# Reading a Binding Surface: A Small Helical Protein on an AlkB-Family Enzyme

A phenylalanine set among acidic residues gives this site its character: a greasy, aromatic patch with negative charge on either side. The target is an alpha-ketoglutarate-dependent dioxygenase AlkB family protein from Endozoicomonas, and the binder is a 94-residue minibinder.

Target sequence: MFLPINVKPELLELEDAEILLWPQIVSEFDADQLYHDLYASLPWQQDTISLYGKTHNVPRLQVWMGDPGRHYQYSGIHLKSTPWHSAVQQIRRHIEKLSHHRFNSVLINLYRDGQDSNGWHSDDETELGEHPVIASFSLGATRRFRLRHKRRKDLRPYSIDLSSGSLMIMAGNTQHCWHHCLTKTTRAVQPRINLTSTLEFPKHNSSTTIE

Starting binder sequence: SRRSGRIPKTYAGRVVWAAEGYEPTLEELQEELRAFKGRVRRYRRNAKRAIADAKRAGDMAAYRRNRRTKKREMRKAAKHIRYLRRLIREAKAR

Computed backbone of the complex, before any changes:
């Protein structure tokens, strides 16, 4: 359904990382229609996590979709599976075509304003395999995504502004070597929707962490 | 750079192959243009209805907002149609 725009991505020059960035994989029209459709139709939920023995509100809203037999479990959070939305399935197929990777689950994040965020982490749970492949598709407001190396202090942190319609693929050793976050901003920004797609493997009892 | 017709099955090979990019065929471009025009027609119909409904309800803020939104979205659609037509011309010249 969607053909790519900017058919050749940028391969980022980061040591110990394999990151592709397409600035725009759908038209501006389709990105805006997808944003409004998902914003209005998805059953957004704010979840809680236990951090340092205390319960905190996750600073974003979330919806999770997965193929039969897939589960979302992180820090004691069990997200109820939402049936696949048809537009989300179409974007999944488009991303699979562009990236030559398969995905069976998606965590959809709504950042309501500049105070919603995602703290420093890696998507390195064993359910994602030895070399996790993470597809991050963005809609709505542009937000700053940051990367820092876990161990190499001589490597400078890197920032990417993730705009509406952009796709970022993180692969190889990226999750083992780098932390990432979505930073807060004091600027007045409109909401951002992010689709973080993964391939979750069966037969593990561990939690799965996604952006 | 690697040849586009051969892709290793490892994660690293898939990243390298994807970095060479995707080139749609003429048939794929023509189908996307047709499908995109269909999506635009459905949007335009719904946007016209939303504008008319706001006017009937006397909600002039929604009426003006919906008119501005429709105008903006139709401009985005026109931009993408020109882009697809350019790609189709280029594909025919290959």
């Amino acid at each position: 359904m969607f053909l790519p725009i900017n058919v050749k991505p940028e391969l980022l020059e980061l040591e110990d990382a394999e990151i592709l960035l397409w600035p725009q994989i759908v038209s501006e029209f389709d990105a805006d229609q997808l944003y409004h459709d998902l914003y209005a139709s998805l059953p957004w939920q704010q979840d809680t996590i236990s951090l340092y023995g205390k319960t905190h509100n996750v600073p974003r809203l979330q919806v999770w979709m997965g193929d039969p037999g897939r589960h979302y479990q992180y820090s004691g959070i069990h997200l109820k599976s939402t049936p696949w939305h048809s537009a989300v399935q179409q974007i999944r197929r488009h991303i699979e075509k562009l990236s030559h990777h398969r995905f069976n689950s998606v965590l959809i994040n709504l950042y309501r304003d500049g105070q919603d965020s995602n703290g420093w982490h890696s998507d390195d749970e064993t359910e994602l395999g030895e070399h996790p492949v993470i597809a991050s598709f963005s809609l709505g407001a542009t937000r700053r995504f940051r990367l820092r190396h876990k161990r190499r202090k001589d490597l400078r942190p890197y920032s990417i502004d993730l705009s509406s319609g952009s796709l970022m693929i993180m692969a190889g050793n990226t999750q083992h070597c780098w932390h990432h976050c979505l930073t807060k901003t004091t600027r007045a920004v409109q909401p951002r929707i992010n689709l973080t797609s993964t391939l979750e493997f069966p037969k593990h009892n561990s939690s799965t962490t996604i952006e | 750079s690697r040849r586009s017709g051969r892709i290793p099955k490892t994660y690293a090979g898939r990243v390298v192959w994807a970095a060479e990019g995707y080139e749609p065929t003429l048939e794929e471009l023509q189908e996307e243009l047709r499908a995109f025009k269909g999506r635009v027609r459905r949007y335009r119909r719904n946007a016209k209805r939303a504008i008319a409904d706001a006017k009937r309800a006397g909600d002039m803020a929604a009426y003006r907002r919906n008119r501005r939104t429709k105008k903006r979205e139709m401009r985005k659609a026109a931009k993408h149609i020109r882009y697809l037509r350019r790609l189709i011309r280029e594909a025919k010249a290959r």

The phenylalanine is target Phe29, with Glu28, Asp30 and Asp32 nearby. Binder helices 2 and 3 cover this patch, while helix 1 runs along target Glu18, Leu20 and His100. Every structure and every verdict here is computed: a prediction model's interface score, not a laboratory assay, sorts the mutants. Each mutant starts from the baseline, the best design so far, and replaces it only if it is predicted to be better.

## Isoleucine 7 to lysine, lysine 48 to glutamate

Binder Ile7 lies in a loop and Lys48 in helix 2. Neither has a steady contact with the target.

The mutant is a better predicted binder, and both changes enter the baseline. Lys7 and Glu48 still make no steady target contact, so the interface does not explain the gain, and the two changes cannot be told apart.

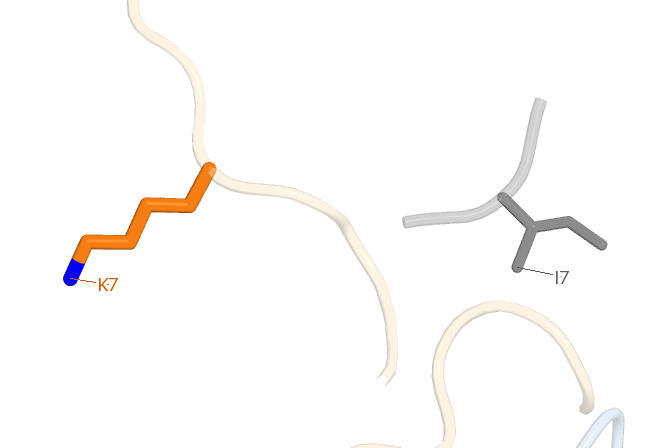
Isoleucine 7 to lysine, with the old side chain gray and the new one orange; no target residue, which would be blue, is close enough to be drawn. Dashes in these pictures mark polar contacts in a single prediction; the description keeps to bonds found in a majority of the models.

## Glycine 21 to asparagine, tyrosine 83 to phenylalanine

Gly21, at the end of helix 1, only skims target Val7, Lys8 and Pro9. Tyr83, in helix 3, rests against target Ile5 and hydrogen-bonds to its backbone.

This mutant, too, is computed to be favorable, and it becomes the new baseline. Phe83 keeps Ile5 but gives up the hydrogen bond; Asn21 has no steady contact. Elsewhere, binder Tyr11 gains a hydrogen bond to the backbone of target Ser99. The swap at 83 suggests that nonpolar contact is enough beside Ile5, though the pair hides each change's share.

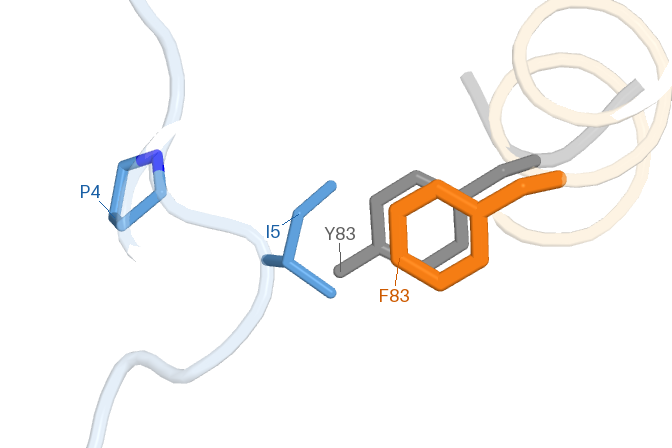
Tyrosine 83 to phenylalanine, near target Pro4 and Ile5.

## Alanine 12 to arginine, glutamate 20 to glutamine

Both residues are in helix 1. Ala12 lies on target Glu18 and Leu20, and its backbone hydrogen-bonds to Glu18. Glu20 forms a salt bridge with target Lys8.

The prediction barely moves, and the baseline stands. Arg12 keeps the old contacts, adds Leu11, and gains a salt bridge with target Glu13, while Gln20 loses Lys8. One charge pair gained may roughly offset one lost.

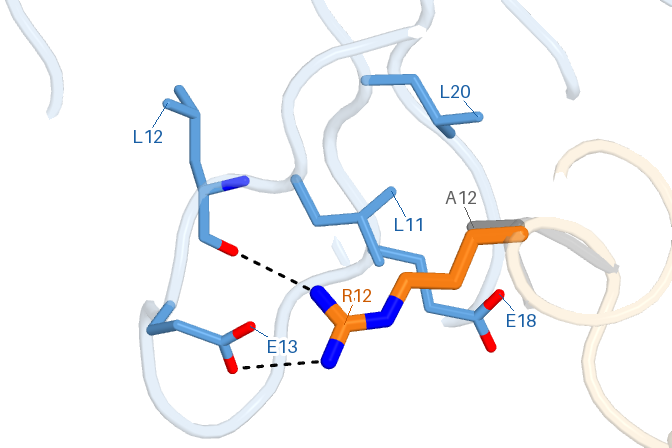
Alanine 12 to arginine, near target Leu11, Leu12, Glu13, Glu18 and Leu20.

## Glutamate 32 to leucine, lysine 76 to asparagine

Glu32, in helix 2, touches target Leu3 but sits near the like charge of Asp30. Lys76, in helix 3, lies along target Glu28 and Phe29 and pairs with Asp32.

The mutant is a far poorer predicted binder, so the baseline is unchanged. The model finds no placement it trusts, leaving no new contacts to read. Asparagine cannot supply lysine's positive charge, a plausible factor, but the pair does not isolate it.

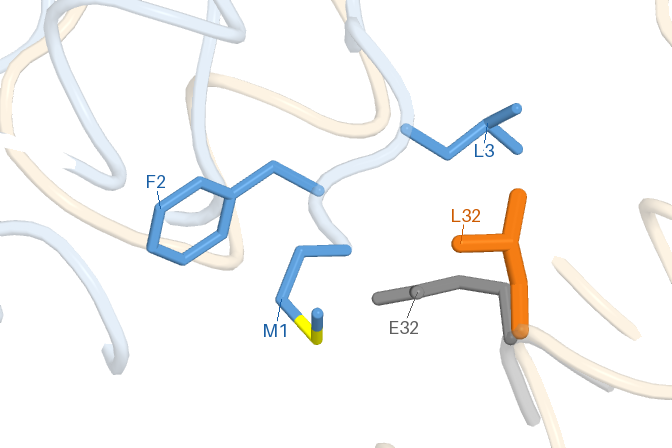
Glutamate 32 to leucine, laid onto the earlier design's pose, near target Met1, Phe2 and Leu3.

## Alanine 18 to isoleucine, glutamate 73 to methionine

Ala18, in helix 1, touches target His100. Glu73, in helix 3, meets Phe29 and Asp32 and hydrogen-bonds to target Gln33, despite the like charge of Asp32.

Computed binding is essentially level, and neither change is kept. Ile18 still meets His100; Met73 reaches Phe29, Asp32 and Gln33 without the hydrogen bond. Relief from the like charge may balance that loss.

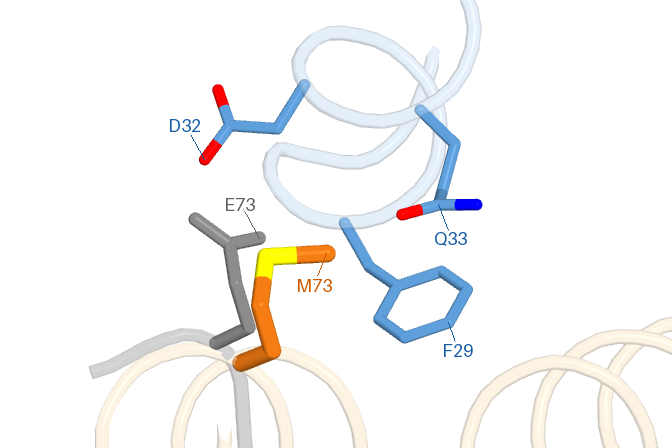
Glutamate 73 to methionine, near target Phe29, Asp32 and Gln33.

## Glutamate 32 to proline, arginine 39 to tryptophan

Glu32 again starts on Leu3, near Asp30. Arg39, also in helix 2, forms a salt bridge with target Asp30.

This one is computed to be strongly unfavorable, and the baseline holds. Pro32 has only a faint contact with Met1. Trp39 reaches Phe29 but cannot replace the charge pairing, and binder Val40 and Tyr43 lose their own contacts with Phe29. The missing positive charge is a likely contributor, not a proven one.

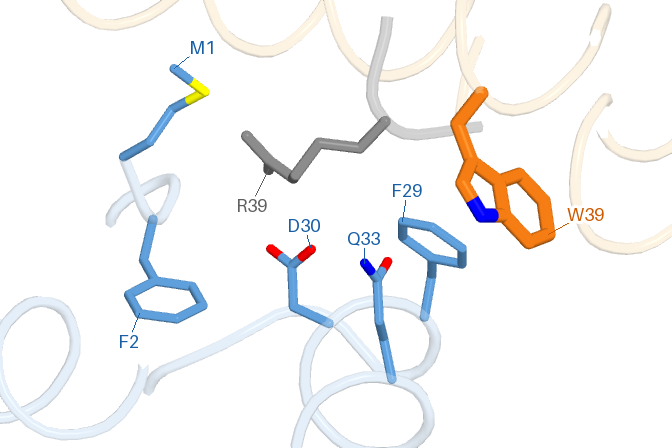
Arginine 39 to tryptophan, near target Met1, Phe2, Phe29, Asp30 and Gln33.

## Aspartate 53 to glutamate, lysine 76 to arginine

Asp53, in helix 2, has no steady target contact. Lys76 offers its contacts with Glu28 and Phe29 and its salt bridge with Asp32.

The mutant scores about the same, and the baseline stays put. Arg76 reproduces every one of those contacts, as might be expected when one long, positively charged side chain replaces another. Glu53 remains away from the target.

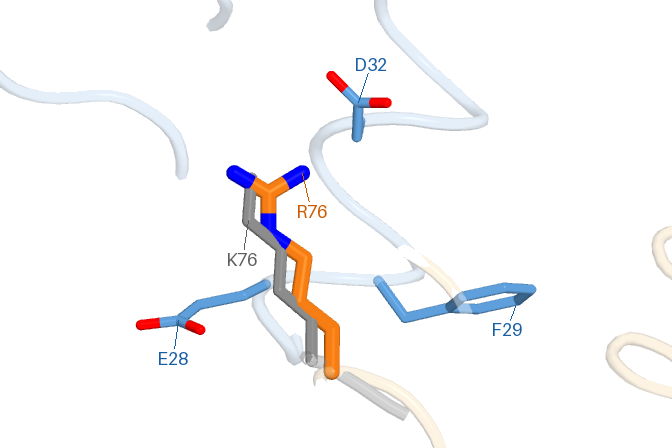
Lysine 76 to arginine, near target Glu28, Phe29 and Asp32.

## Valine 16 to isoleucine, tyrosine 22 to asparagine

Val16, in helix 1, grazes target Lys8, Pro9, Leu11 and Leu20. Tyr22, in the following loop, touches Val7.

No real difference is predicted, and the baseline carries on. Ile16 makes firmer contact with Lys8, Pro9 and Leu20, while Asn22 loses Val7. The extra nonpolar bulk at 16 may compensate for the aromatic ring lost at 22.

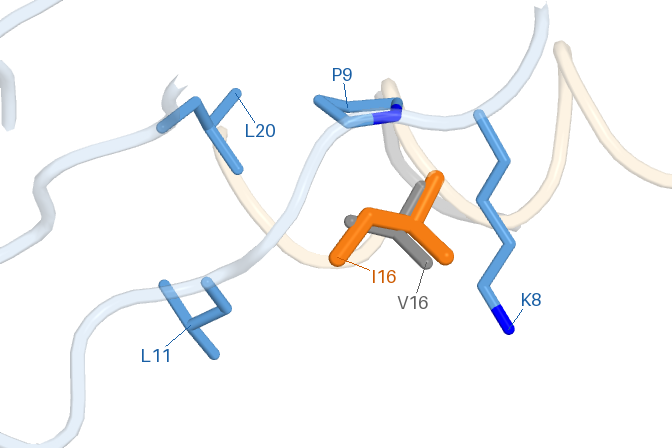
Valine 16 to isoleucine, near target Lys8, Pro9, Leu11 and Leu20.

## Alanine 12 to valine, glutamate 20 to alanine

Ala12 contributes its backbone hydrogen bond to Glu18 and its contact with Leu20; Glu20 contributes its salt bridge with Lys8.

Again the computed result is roughly unchanged, and neither change is adopted. Val12 adds Leu11 to its contacts, but the backbone hydrogen bond is no longer seen. Ala20 has only a trace of contact with Lys8. Added nonpolar contact may cover these losses.

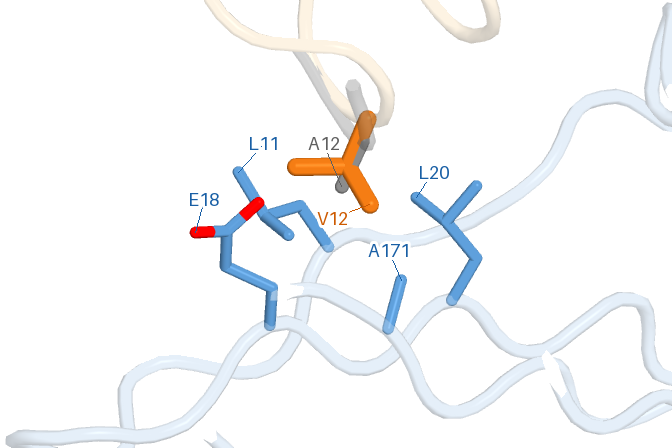
Alanine 12 to valine, near target Leu11, Glu18, Leu20 and Ala171.

## Valine 16 to alanine, leucine 84 to isoleucine

Val16 has its light contacts with Lys8, Pro9, Leu11 and Leu20. Leu84, in helix 3, lightly meets target Leu3.

The mutant is predicted to bind about as well as the baseline, which remains in place. Ala16 keeps slight contact with Pro9 and Leu20, Ile84 still grazes Leu3, and binder Glu20 loses its salt bridge with Lys8. Contacts this light probably contribute little.

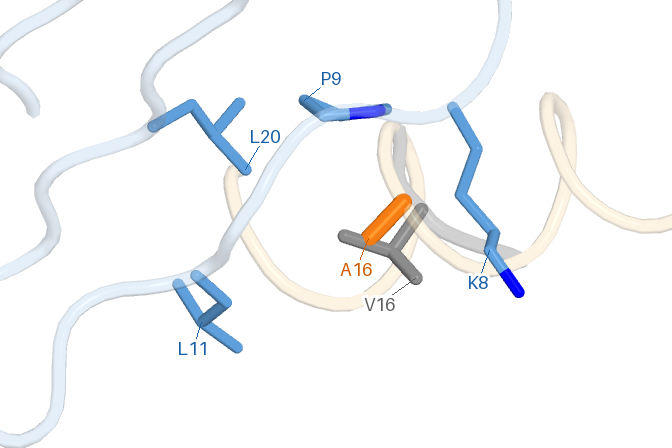
Valine 16 to alanine, near target Lys8, Pro9, Leu11 and Leu20.

## Tyrosine 11 to arginine, alanine 77 to phenylalanine

Tyr11, in helix 1, touches target His101, Val133 and Ala171. Its side chain hydrogen-bonds to the backbone of Ser99, and its backbone to Glu18. Ala77, in helix 3, sits against Phe29.

Predicted binding falls sharply, and the baseline survives. No trustworthy placement emerges. Arginine brings charge to a partly nonpolar pocket and phenylalanine brings bulk to a close contact; either could be responsible.

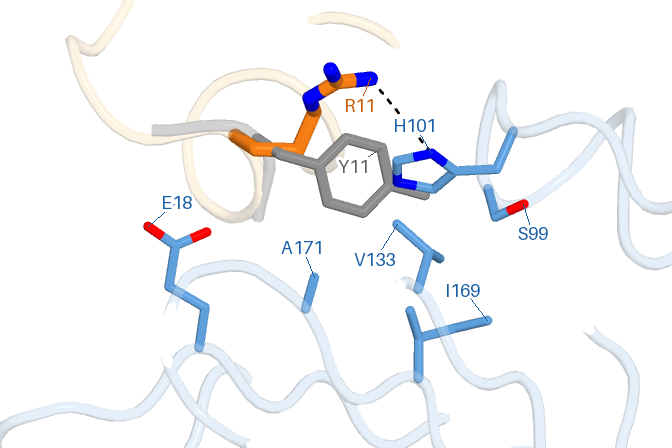
Tyrosine 11 to arginine, near target Glu18, Ser99, His101, Val133, Ile169 and Ala171.

## Phenylalanine 36 to tryptophan, glutamate 73 to phenylalanine

Phe36, in helix 2, contacts target Phe29 and Asp30. Glu73 touches Phe29 and Asp32 and hydrogen-bonds to Gln33.

The mutant is a much poorer predicted binder and is set aside. Trp36 leaves Phe29 and has only a weak contact with Phe2; Phe73 keeps Phe29 alone. Tryptophan's larger ring may not fit where phenylalanine did, but the paired change clouds the reading.

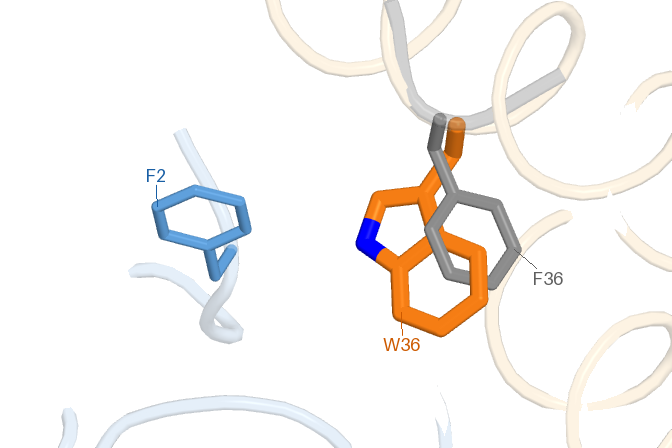
Phenylalanine 36 to tryptophan, with the old binder laid onto the new pose, near target Phe2.

## Glutamate 73 to serine, histidine 80 to glutamine

Glu73 has the same contacts as before. His80, in helix 3, touches target Ser27.

The computed change is negligible, so the baseline remains. Ser73 retains Phe29 only, and Gln80 still meets Ser27. Losing the hydrogen bond to Gln33 may be offset by moving a negative charge away from Asp32.

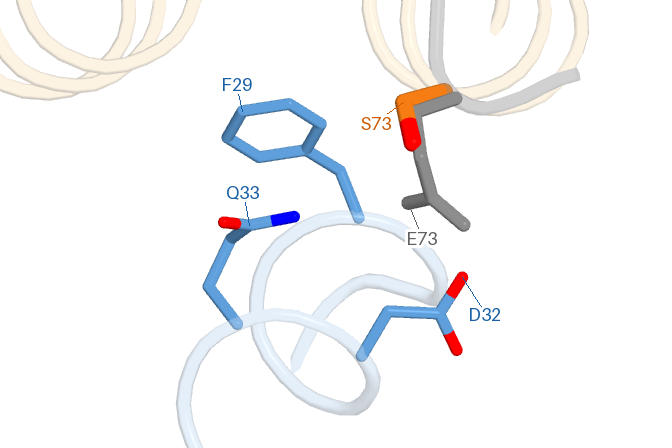
Glutamate 73 to serine, near target Phe29, Asp32 and Gln33.

## Leucine 29 to valine, glutamate 32 to proline

Leu29 and Glu32, both in helix 2, each contact target Leu3.

The prediction is nearly flat, and the baseline is retained. Val29 and Pro32 both still meet Leu3, and binder Leu84 now joins them. Nonpolar contact there seems sufficient. Since proline 32 is tolerated in this pairing, tryptophan 39 becomes the likelier culprit in the earlier one.

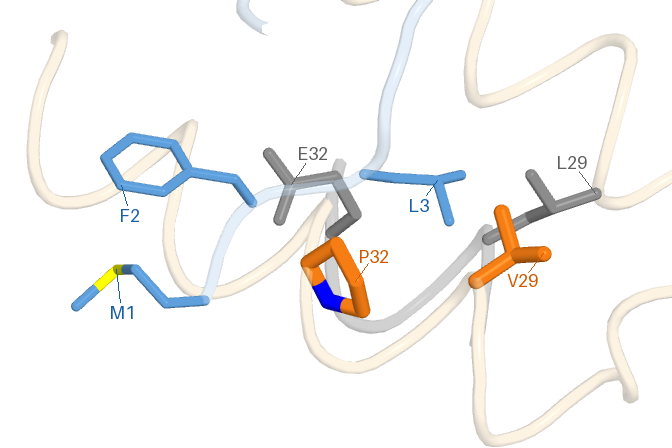
Leucine 29 to valine and glutamate 32 to proline, near target Met1, Phe2 and Leu3.

## Glutamate 32 to alanine, lysine 79 to arginine

Glu32 touches Leu3 near Asp30. Lys79, in helix 3, pairs with target Glu28.

The mutant is computed to be neutral, and the baseline does not change. Ala32 keeps Leu3, and Arg79 keeps the salt bridge, consistent with its conserved positive charge.

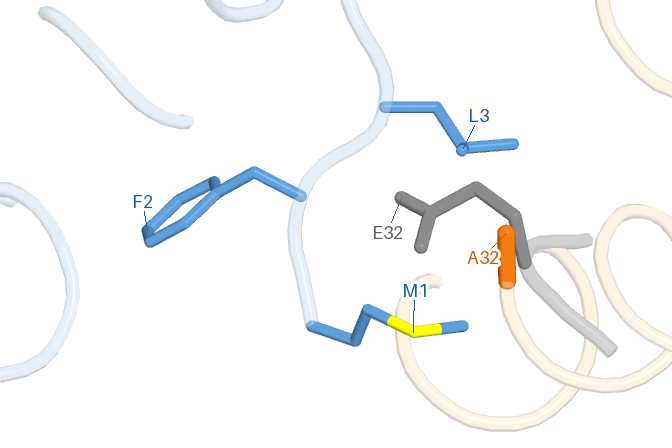
Glutamate 32 to alanine, near target Met1, Phe2 and Leu3.

## Alanine 18 to glycine, lysine 76 to tyrosine

Ala18 touches His100. Lys76 covers Glu28 and Phe29 and pairs with Asp32.

The mutant is computed to be highly unfavorable, and the baseline stands. The binder settles in a different pose, where Tyr76 just reaches target Arg70 and Gly18 has no steady contact. Tyrosine lacks the positive charge that suits Asp32, though glycine's part is unresolved.

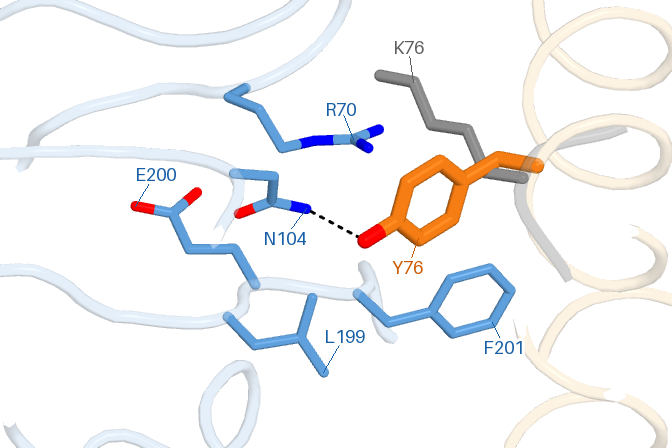
Lysine 76 to tyrosine, with the old binder laid onto the new pose, near target Arg70, Asn104, Leu199, Glu200 and Phe201.

## Proline 24 to alanine, lysine 76 to glutamine

Pro24, in a loop, lightly meets Leu3. Lys76 has its usual contacts with Glu28, Phe29 and Asp32.

A large predicted loss follows, and neither change is kept. The pose shifts, Ala24 and Gln76 have no steady target contact, and binder Phe36 loses Phe29 and Asp30. Glutamine is polar but uncharged, so it cannot restore the pairing with Asp32.

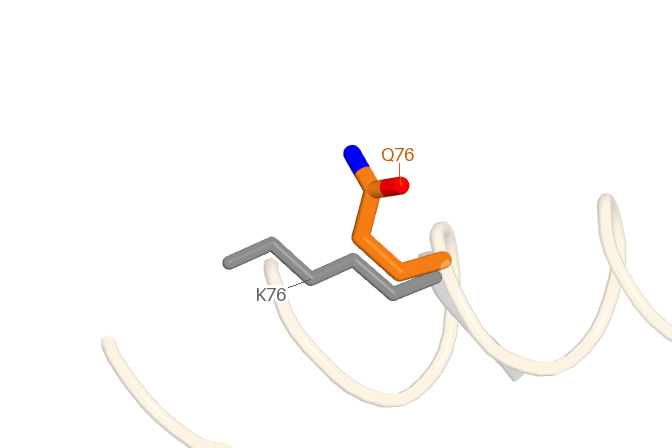
Lysine 76 to glutamine, with the old binder laid onto the new pose; no target residue is close enough to be drawn.

## Glutamate 32 to glutamine, phenylalanine 36 to lysine

Glu32 touches Leu3, and Phe36 lies against Phe29 and Asp30.

This is a far poorer predicted binder, and the baseline is untouched. Gln32 keeps Leu3 and hydrogen-bonds to the backbone of Phe2. Lys36 pairs with Asp30 and hydrogen-bonds to Ser27 but abandons Phe29. Charge seems a poor substitute for an aromatic ring here.

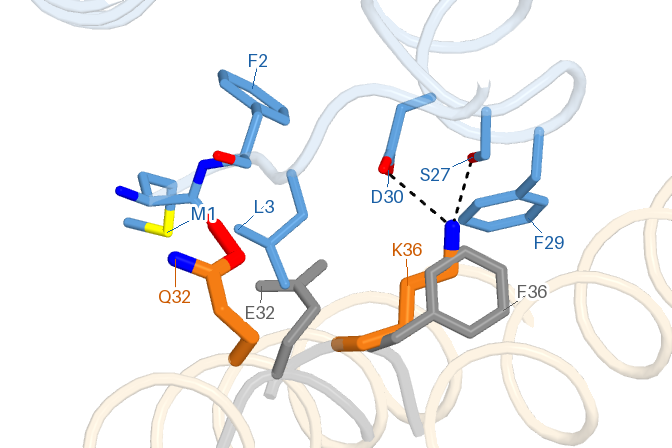
Glutamate 32 to glutamine and phenylalanine 36 to lysine, near target Met1, Phe2, Leu3, Ser27, Phe29 and Asp30.

## The best design

The best design carries isoleucine 7 to lysine, lysine 48 to glutamate, glycine 21 to asparagine and tyrosine 83 to phenylalanine. It is a far better predicted binder than the start.

Final binder sequence: SRRSGRKPKTYAGRVVWAAENYEPTLEELQEELRAFKGRVRRYRRNAERAIADAKRAGDMAAYRRNRRTKKREMRKAAKHIRFLRRLIREAKAR

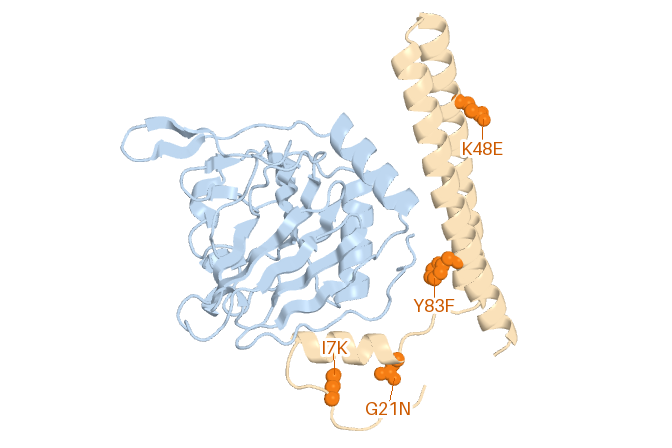
The whole final complex, with the target pale blue, the binder pale orange, and the side chains that differ from the start as orange spheres.

## What this target wants from a binder

The predictions favor an aromatic residue of the right size on target Phe29, framed by positive charges for the neighboring acids. Binder position 36 fills the first role: phenylalanine is favored, while tryptophan and lysine each appear in much poorer mutants. At position 76, lysine or arginine suits Asp32; asparagine, glutamine and tyrosine all coincide with large losses, always beside a second change. Arg39 probably does similar work at Asp30, and lysine or arginine at 79 serves Glu28.

On helix 1, Tyr11 is best kept, with its link to Ser99, though its one replacement came with a bulky change at 77. Positions 12, 16 and 20 look forgiving, and the salt bridge to Lys8 seems dispensable. Position 73 accepts methionine or serine, and position 32 accepts alanine or proline in some pairings. At 83, phenylalanine suits Ile5.

Avoid removing positive charge near the acids or trading away the aromatic contact with Phe29. Remember, too, that the changes at 7 and 48 accompany a predicted gain without touching the target: the interface is not the whole story.